# Mutating a minibinder against UPF0235 protein ASD54_15415

The target, UPF0235 protein ASD54_15415 from the Rhizobium/Agrobacterium group: MSDAGHPVSAYADHIRLSVRLTPNASRDAVEGRETGDDGECWLRARVTSVPEDGKANKALVQLLAKWLRVPKSSISFISGETSRKKILRIEGDPEDLQSKIKSLLAD

The starting binder, 92 residues long: SKEKKLVKKLKKVLRKFAKEAYELEEKRKSSDEEVFEIALKYALRYKKVLKKYPLSEKVKEYLAKKFATNAMAYMDKPGEYYEYLVNLIVSN

This is the structural model for those sequences.
Amino acid sequence: MSDAGHPVSAYADHIRLSVRLTPNASRDAVEGRETGDDGECWLRARVTSVPEDGKANKALVQLLAKWLRVPKSSISFISGETSRKKILRIEGDPEDLQSKIKSLLAD
Amino acid sequence: SKEKKLVKKLKKVLRKFAKEAYELEEKRKSSDEEVFEIALKYALRYKKVLKKYPLSEKVKEYLAKKFATNAMAYMDKPGEYYEYLVNLIVSN
């Protein structure tokens, strides 16, 4: 009830994270969450990599792995590999991952 | 070589598109429709470059798809924009 819009969906052995990626940016960063007019919530991220040959997607995985302190191999794409809005799978205990993300976004 | 020169010219067009698309994002005016307007501008420049070279239809289509895929990375729900851009670039 207190959480209007959340970019994380929990599953038995993973989470799904909704990300809006800005490629070709001036710096790499996770910028926080954004709720659209339709009520969908996305984590905003930016990478300096151009979106050619998977480079921006690879940079996004590296950025998120560092941000969450999880292995890169635990992160994969569910959808949006060729669009700005993406859904990622992150393997692990969903309660632990949700707690991590909640703490990181509070700062 | 002629292939190196083509690749260099196409890369220059993509770099300029990427710069304008990022500038739209920084202004928070980067709806799919707004990105598409910029993509149209640079698709026509890309087409002009391709027309200067004797390319097979398969190579032209491959290069058109590379442009369109690049443009989709700046859009939320690219839908029919992909096919439109490919068809624009390959048409006579």

The target site is mostly loops, spanning Arg20 to Ser26, Val50 to Asp53 and Thr82 to Lys85, along with Arg46 and Lys55. All structures and binding effects here are computed, and none has been tested experimentally. Each round mutates the current lead, initially the starting binder.

## Round 1

Suppose someone swaps in E26Y + M72Y. Is that a predicted upgrade for binding?

Result: No, a large downgrade. Binder Glu26 normally pairs with target Arg46, while binder Met72 grazes the target's Thr82 loop. The variant cannot be placed reliably, so lost charge and added bulk are only possible causes.

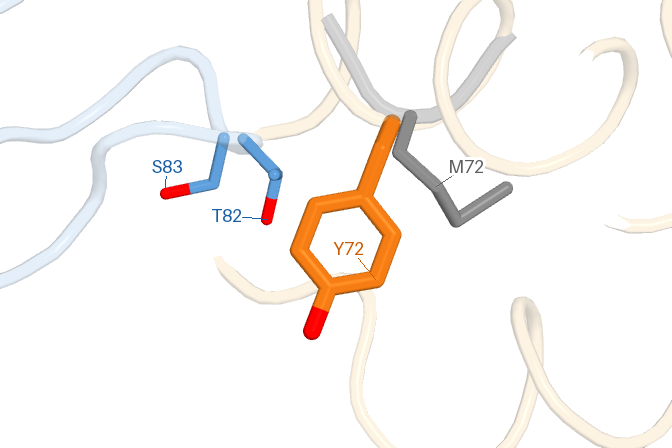
M72Y near target Thr82 and Ser83, with the old side chain gray, the new one orange and target residues blue. Here and below, any dashes link polar atoms that lie close in one sampled model; some don't hold up in repeat predictions, and the text doesn't count them.

## Round 2

Which way does predicted affinity move with N70Y + K77D?

Result: It stays about level, and the lead is unchanged. Binder Tyr70 rests against target Pro51 and Glu52, which asparagine only brushes, but the extra contact brings no evident benefit. Neither lysine nor aspartate at binder position 77 steadily engages the target.

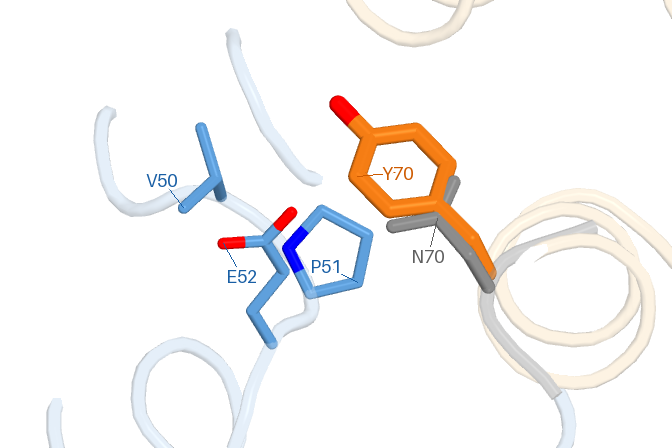
N70Y beside target Val50, Pro51 and Glu52.

## Round 3

Does A18G + Y82Q help or harm modeled binding?

Result: It helps, and this becomes the current lead. Binder Ala18 leans on target Asn24, whereas Gly18 hydrogen-bonds to it through the backbone, and binder Tyr74 now reaches it too. Removing the methyl may allow a closer fit. Binder position 82 has no lasting contact before or after, though it could still contribute.

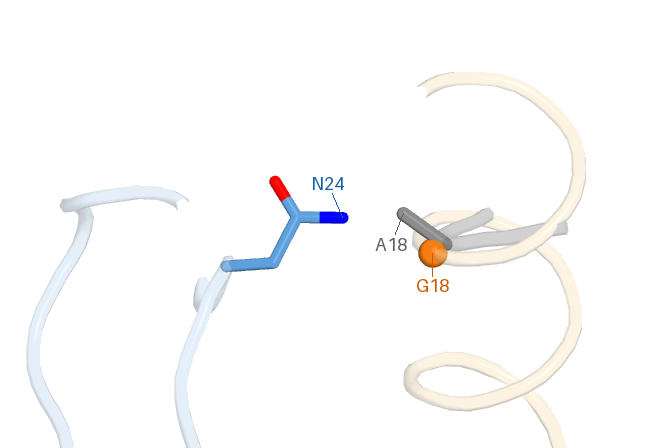
A18G beside target Asn24.

## Round 4

Would Y74D + D76Y + P78H be a predicted gain or loss for binding?

Result: A heavy loss. In the lead, Tyr74 lies against target Pro23, Asn24 and Pro51, Asp76 pairs with target Arg20, Arg84 and Lys85, and Pro78 touches target Ser83. No dependable arrangement emerges for the variant, plausibly because aromatic packing and charge pairing disappear together.

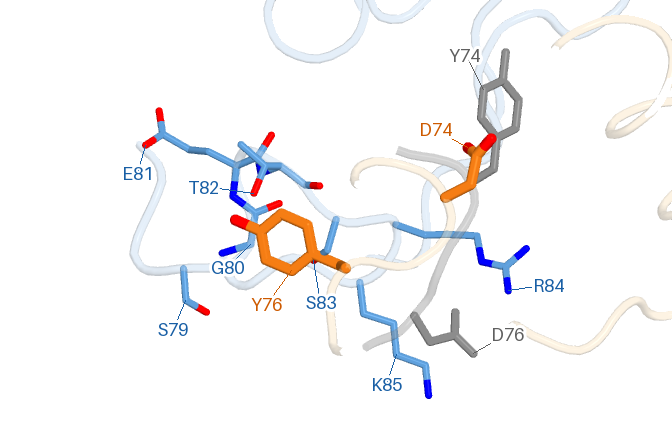
Y74D + D76Y, overlaid on the earlier design's pose, near target Ser79 through Lys85.

## Round 5

Is K19E + E25W + D76E expected to be deleterious to binding?

Result: Yes, severely. Tryptophan removes the charge that pairs binder Glu25 with target Arg20, Arg44 and Arg84. D76E lengthens an acid already engaged with the basic patch, and K19E reverses a charge near target Asn24. The resulting complex is too uncertain to single out a cause.

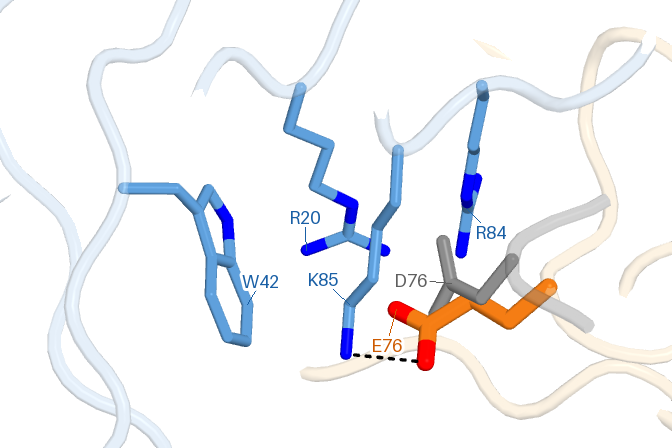
D76E with target Arg20, Trp42, Arg84 and Lys85.

## Round 6

Is the computed effect of G18A + Y74H on affinity positive, negative or null?

Result: Strongly negative. Binder His74 keeps contact with target Pro23 and hydrogen-bonds to Asn24, but loses Pro51; the smaller, more polar ring may span these prolines poorly. Binder Ala18 trades the backbone bond to target Asn24 for packing, and binder Arg15 loses its salt bridge to target Glu52.

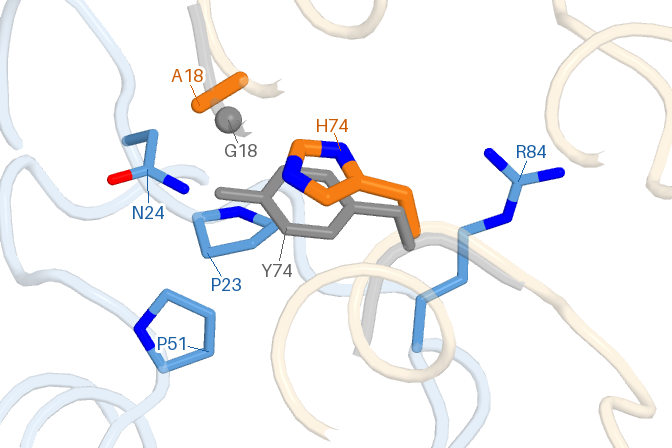
G18A + Y74H among target Pro23, Asn24, Pro51 and Arg84.

## Round 7

Suppose K29Q + Y74F + D76G goes in. Is predicted binding upgraded?

Result: No, downgraded. Binder Phe74 preserves tyrosine's contacts, so suspicion falls more on Gly76, which exchanges salt bridges to target Arg20, Arg84 and Lys85 for a backbone bond to Ser83. Binder Gln29 removes a like charge near target Arg20 but also forfeits a salt bridge to target Glu34.

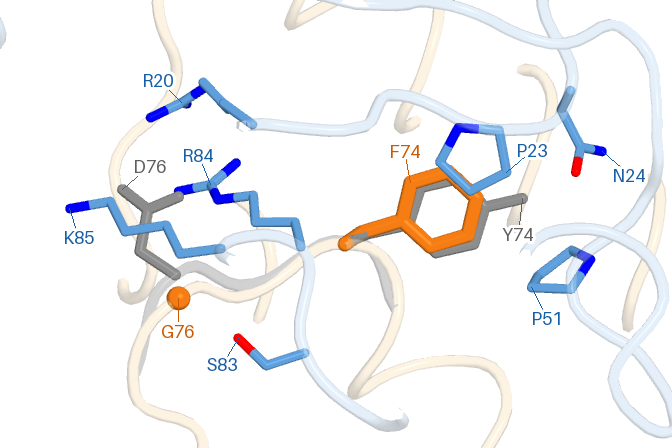
Y74F + D76G with target Arg20, Pro23, Pro51 and Ser83 through Lys85.

## Round 8

Where does modeled affinity go with K11S + E25Q + D76E?

Result: Sharply downward. Binder Lys11 only skims target Glu52, but Glu25 and Asp76 both pair with target Arg20 and Arg84. Neutralizing one acid and lengthening the other again leaves no trustworthy complex, suggesting that tryptophan's bulk is not the whole explanation for round 5.

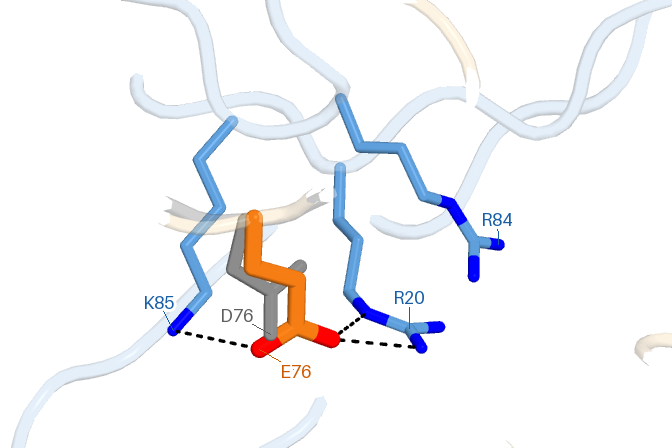
D76E near target Arg20, Arg84 and Lys85.

## Round 9

Is K9E + R28G + M72G predicted to help or harm binding?

Result: It helps, and all three mutations carry forward. Binder Met72 sits against target Thr82, while Gly72 instead forms a backbone-to-backbone hydrogen bond with target Arg84. Losing the side chain may let the chains approach. Binder positions 9 and 28 make no steady contact, although indirect effects remain possible.

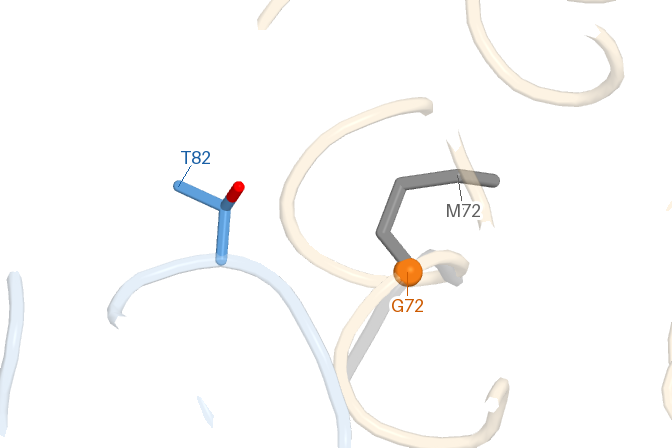
M72G beside target Thr82.

## Round 10

Would Y74I + P78L + Q82Y bring a gain or a loss in computed binding?

Result: A large loss. The mutations remove the binder's Tyr74 ring from target Pro23, Asn24 and Pro51, and its Pro78 from target Ser83, while adding bulk near target Thr82. Branched isoleucine may substitute poorly for a flat ring, but the variant's placement is too doubtful to tell.

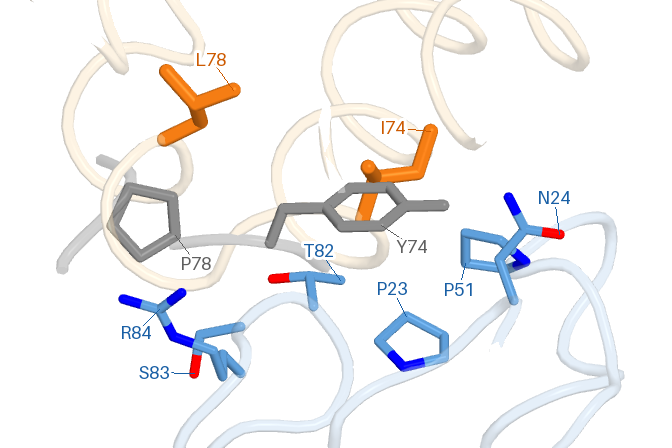
Y74I + P78L, overlaid on the earlier design's pose, near target Pro23, Asn24, Pro51 and Ser83.

## Round 11

Is Y22E + E26D + G72Q deleterious to predicted binding?

Result: Yes, highly. Both new binder acids pair with target Arg46, but Glu22 lacks tyrosine's packing against target Thr22 and Asn24. Binder Gln72 bonds to target Thr82 and gives up the backbone link to Arg84. Extra charge pairing apparently cannot repay these losses.

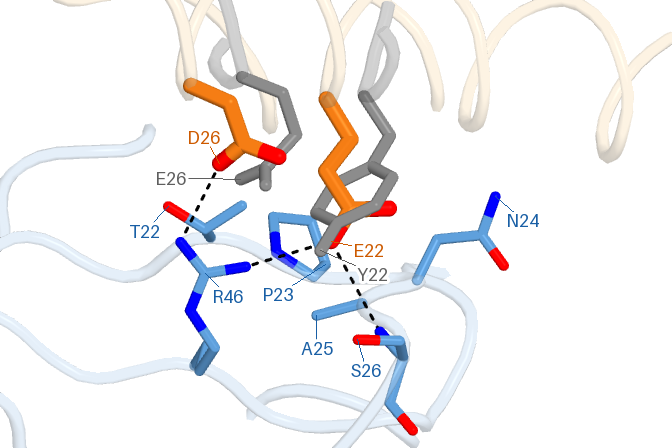
Y22E + E26D with target Thr22 through Ser26 and Arg46.

## Round 12

Does L14Y + G72S + A73I have a positive, negative or null effect on modeled affinity?

Result: A very negative one. Binder Tyr14 gains packing against target Glu52, and binder Ile73 reaches target Pro23 and Thr82 as well as Pro51. However, binder Ser72 bonds to the backbone of target Thr82 instead of Arg84. Larger side chains here may hold the backbones apart.

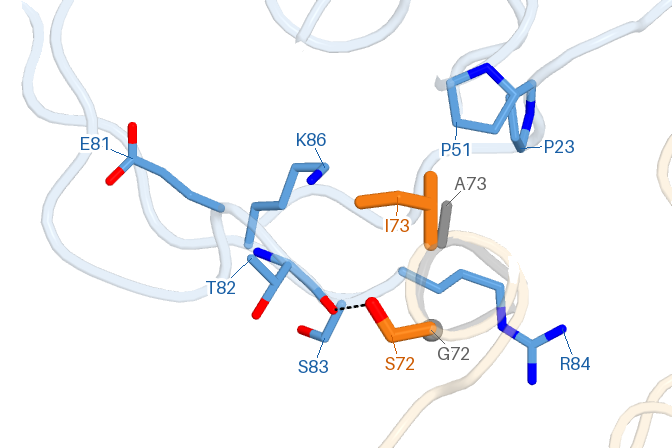
G72S + A73I near target Pro23, Pro51 and Glu81 through Arg84.

## Round 13

Suppose the binder takes G18A + G72L + Q82Y. Is that an expected binding upgrade?

Result: No, a steep downgrade. Binder Leu72 loses the backbone bond to target Arg84 and hardly meets that loop, making it the likeliest cause. Binder Ala18 keeps its bond to target Asn24 this time, and binder Tyr82 finds no steady partner.

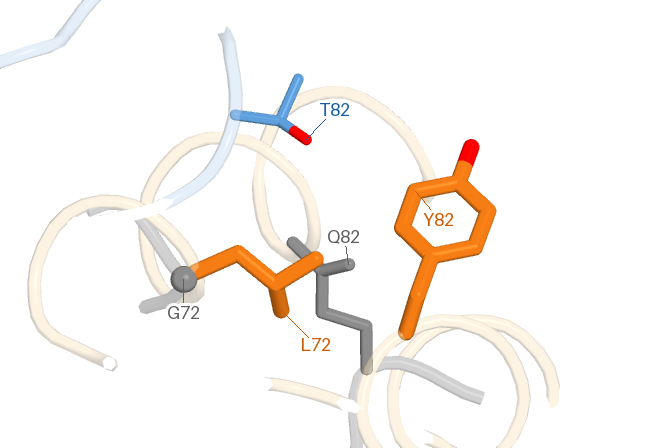
G72L + Q82Y near target Thr82.

## Round 14

Which direction does predicted affinity take with E25I + T69N + K77D?

Result: Upward, giving a new lead. Binder Ile25 surrenders glutamate's salt bridges and lies against target Arg84, perhaps using the arginine's hydrocarbon stem. Binder Asn69 packs against target Thr82, which threonine only grazes, while binder Asp77 has no stable contact. The binder also gains links from Asp76 to target Arg20 and from Gln82 to target Thr82. No single mutation can be credited.

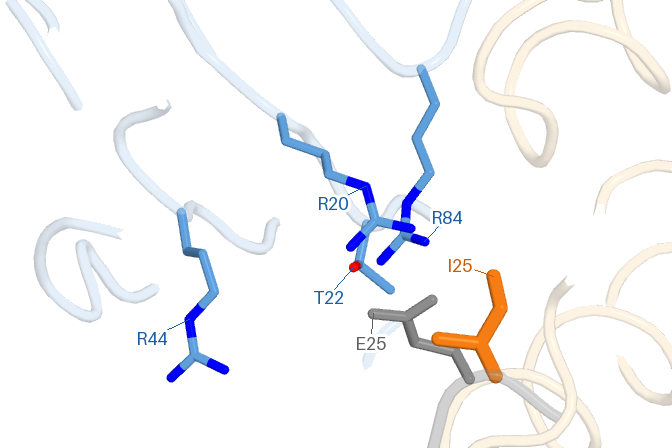
E25I among target Arg20, Thr22, Arg44 and Arg84.

## Round 15

Does G72M + A73S + M75F help or harm computed binding?

Result: It harms it greatly. Binder Ser73 still touches target Pro51, and binder Phe75 retains the backbone bond to target Arg84. Binder Met72 loses its own bond to that arginine, again suggesting a need for glycine. Binder Asn69 also loses its packing against target Thr82.

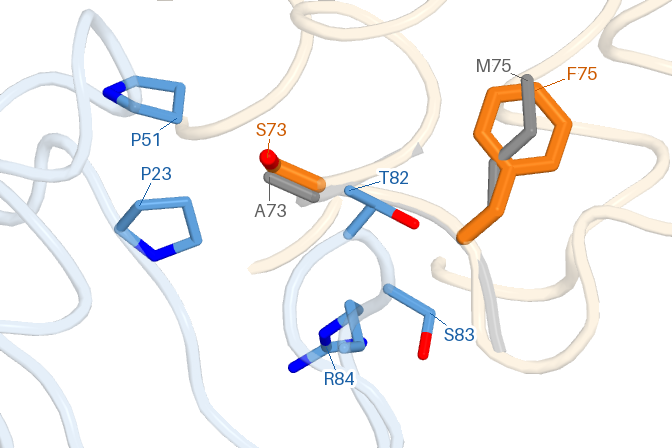
A73S + M75F with target Pro23, Pro51 and Thr82 through Arg84.

## Round 16

Would N70R + A73L be a gain or a loss for predicted binding?

Result: A major loss. Binder Arg70 keeps asparagine's bond to the target Pro51 backbone and adds a salt bridge to target Glu52, but binder Arg15 loses its hold on target Val50 and Glu52. The arginines may compete, and binder Leu73, now reaching target Thr82 and Ser83, may crowd that loop.

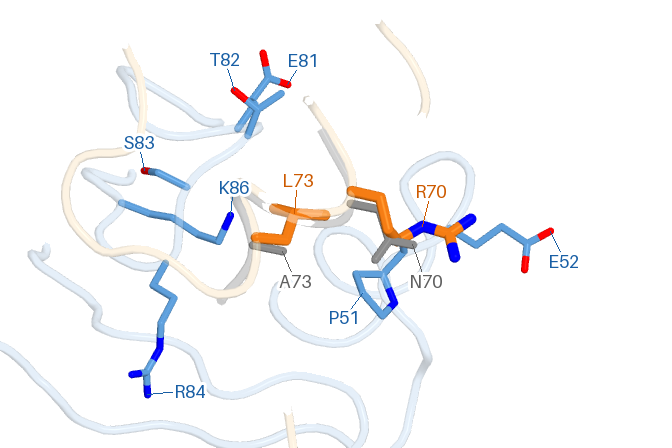
N70R + A73L near target Pro51, Glu52 and Glu81 through Arg84.

## Round 17

Is S30D + D76T + P78L deleterious to modeled binding?

Result: Yes, strongly. Binder Asp30 gains salt bridges to target Arg20 and Arg84, but binder Thr76 loses target Arg20 and Ser83, and binder Leu78 also leaves Ser83. The backbone bond from binder Gly72 to target Arg84 disappears too. An acid placed elsewhere seems unable to compensate.

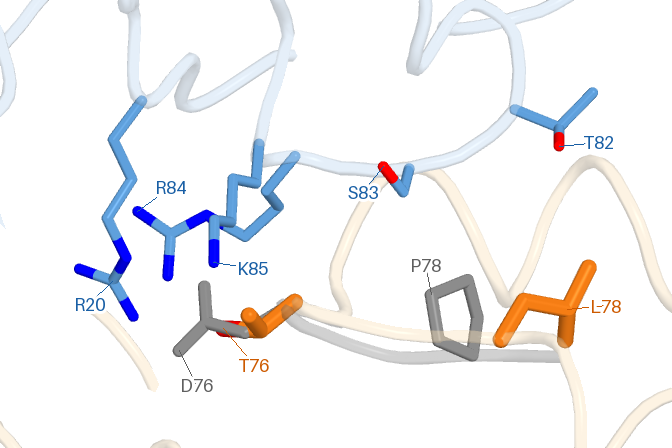
D76T + P78L with target Arg20 and Thr82 through Lys85.

## The final design

The best design comes from round 14 and is predicted to bind far better than the start. It carries K9E + A18G + E25I + R28G + T69N + M72G + K77D + Y82Q.

Its sequence: SKEKKLVKELKKVLRKFGKEAYELIEKGKSSDEEVFEIALKYALRYKKVLKKYPLSEKVKEYLAKKFANNAGAYMDDPGEYQEYLVNLIVSN

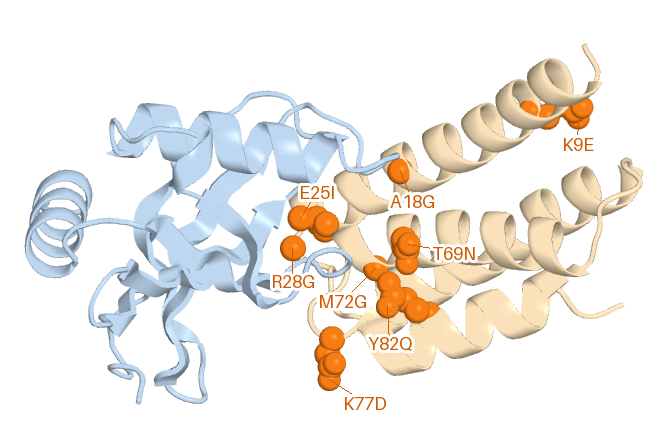
The whole final complex, with the target pale blue, the binder pale orange and side chains that differ from the start as orange spheres.

## What this target wants

The predictions favor a close backbone fit: binder Gly72 and Met75 bond to the backbone of target Arg84, and binder Gly18 bonds to target Asn24. They also favor aromatic rings at binder positions 22 and 74, covering target Thr22 to Ala25 and Pro51, with a small alanine at binder position 73.

Charge appears most useful in particular places. Binder Asp76 pairs with target Arg20, binder Glu26 with target Arg46, and binder Arg15 with target Glu52, while binder position 25 can be isoleucine despite the nearby arginines. Binder Asn69, Pro78 and Gln82 complete the fit around target Thr82 and Ser83.

The predictions disfavor designs that add a side chain at binder position 72, enlarge position 73, remove either aromatic ring or replace Asp76, even with glutamate. Because every round combines mutations, these preferences remain inferences.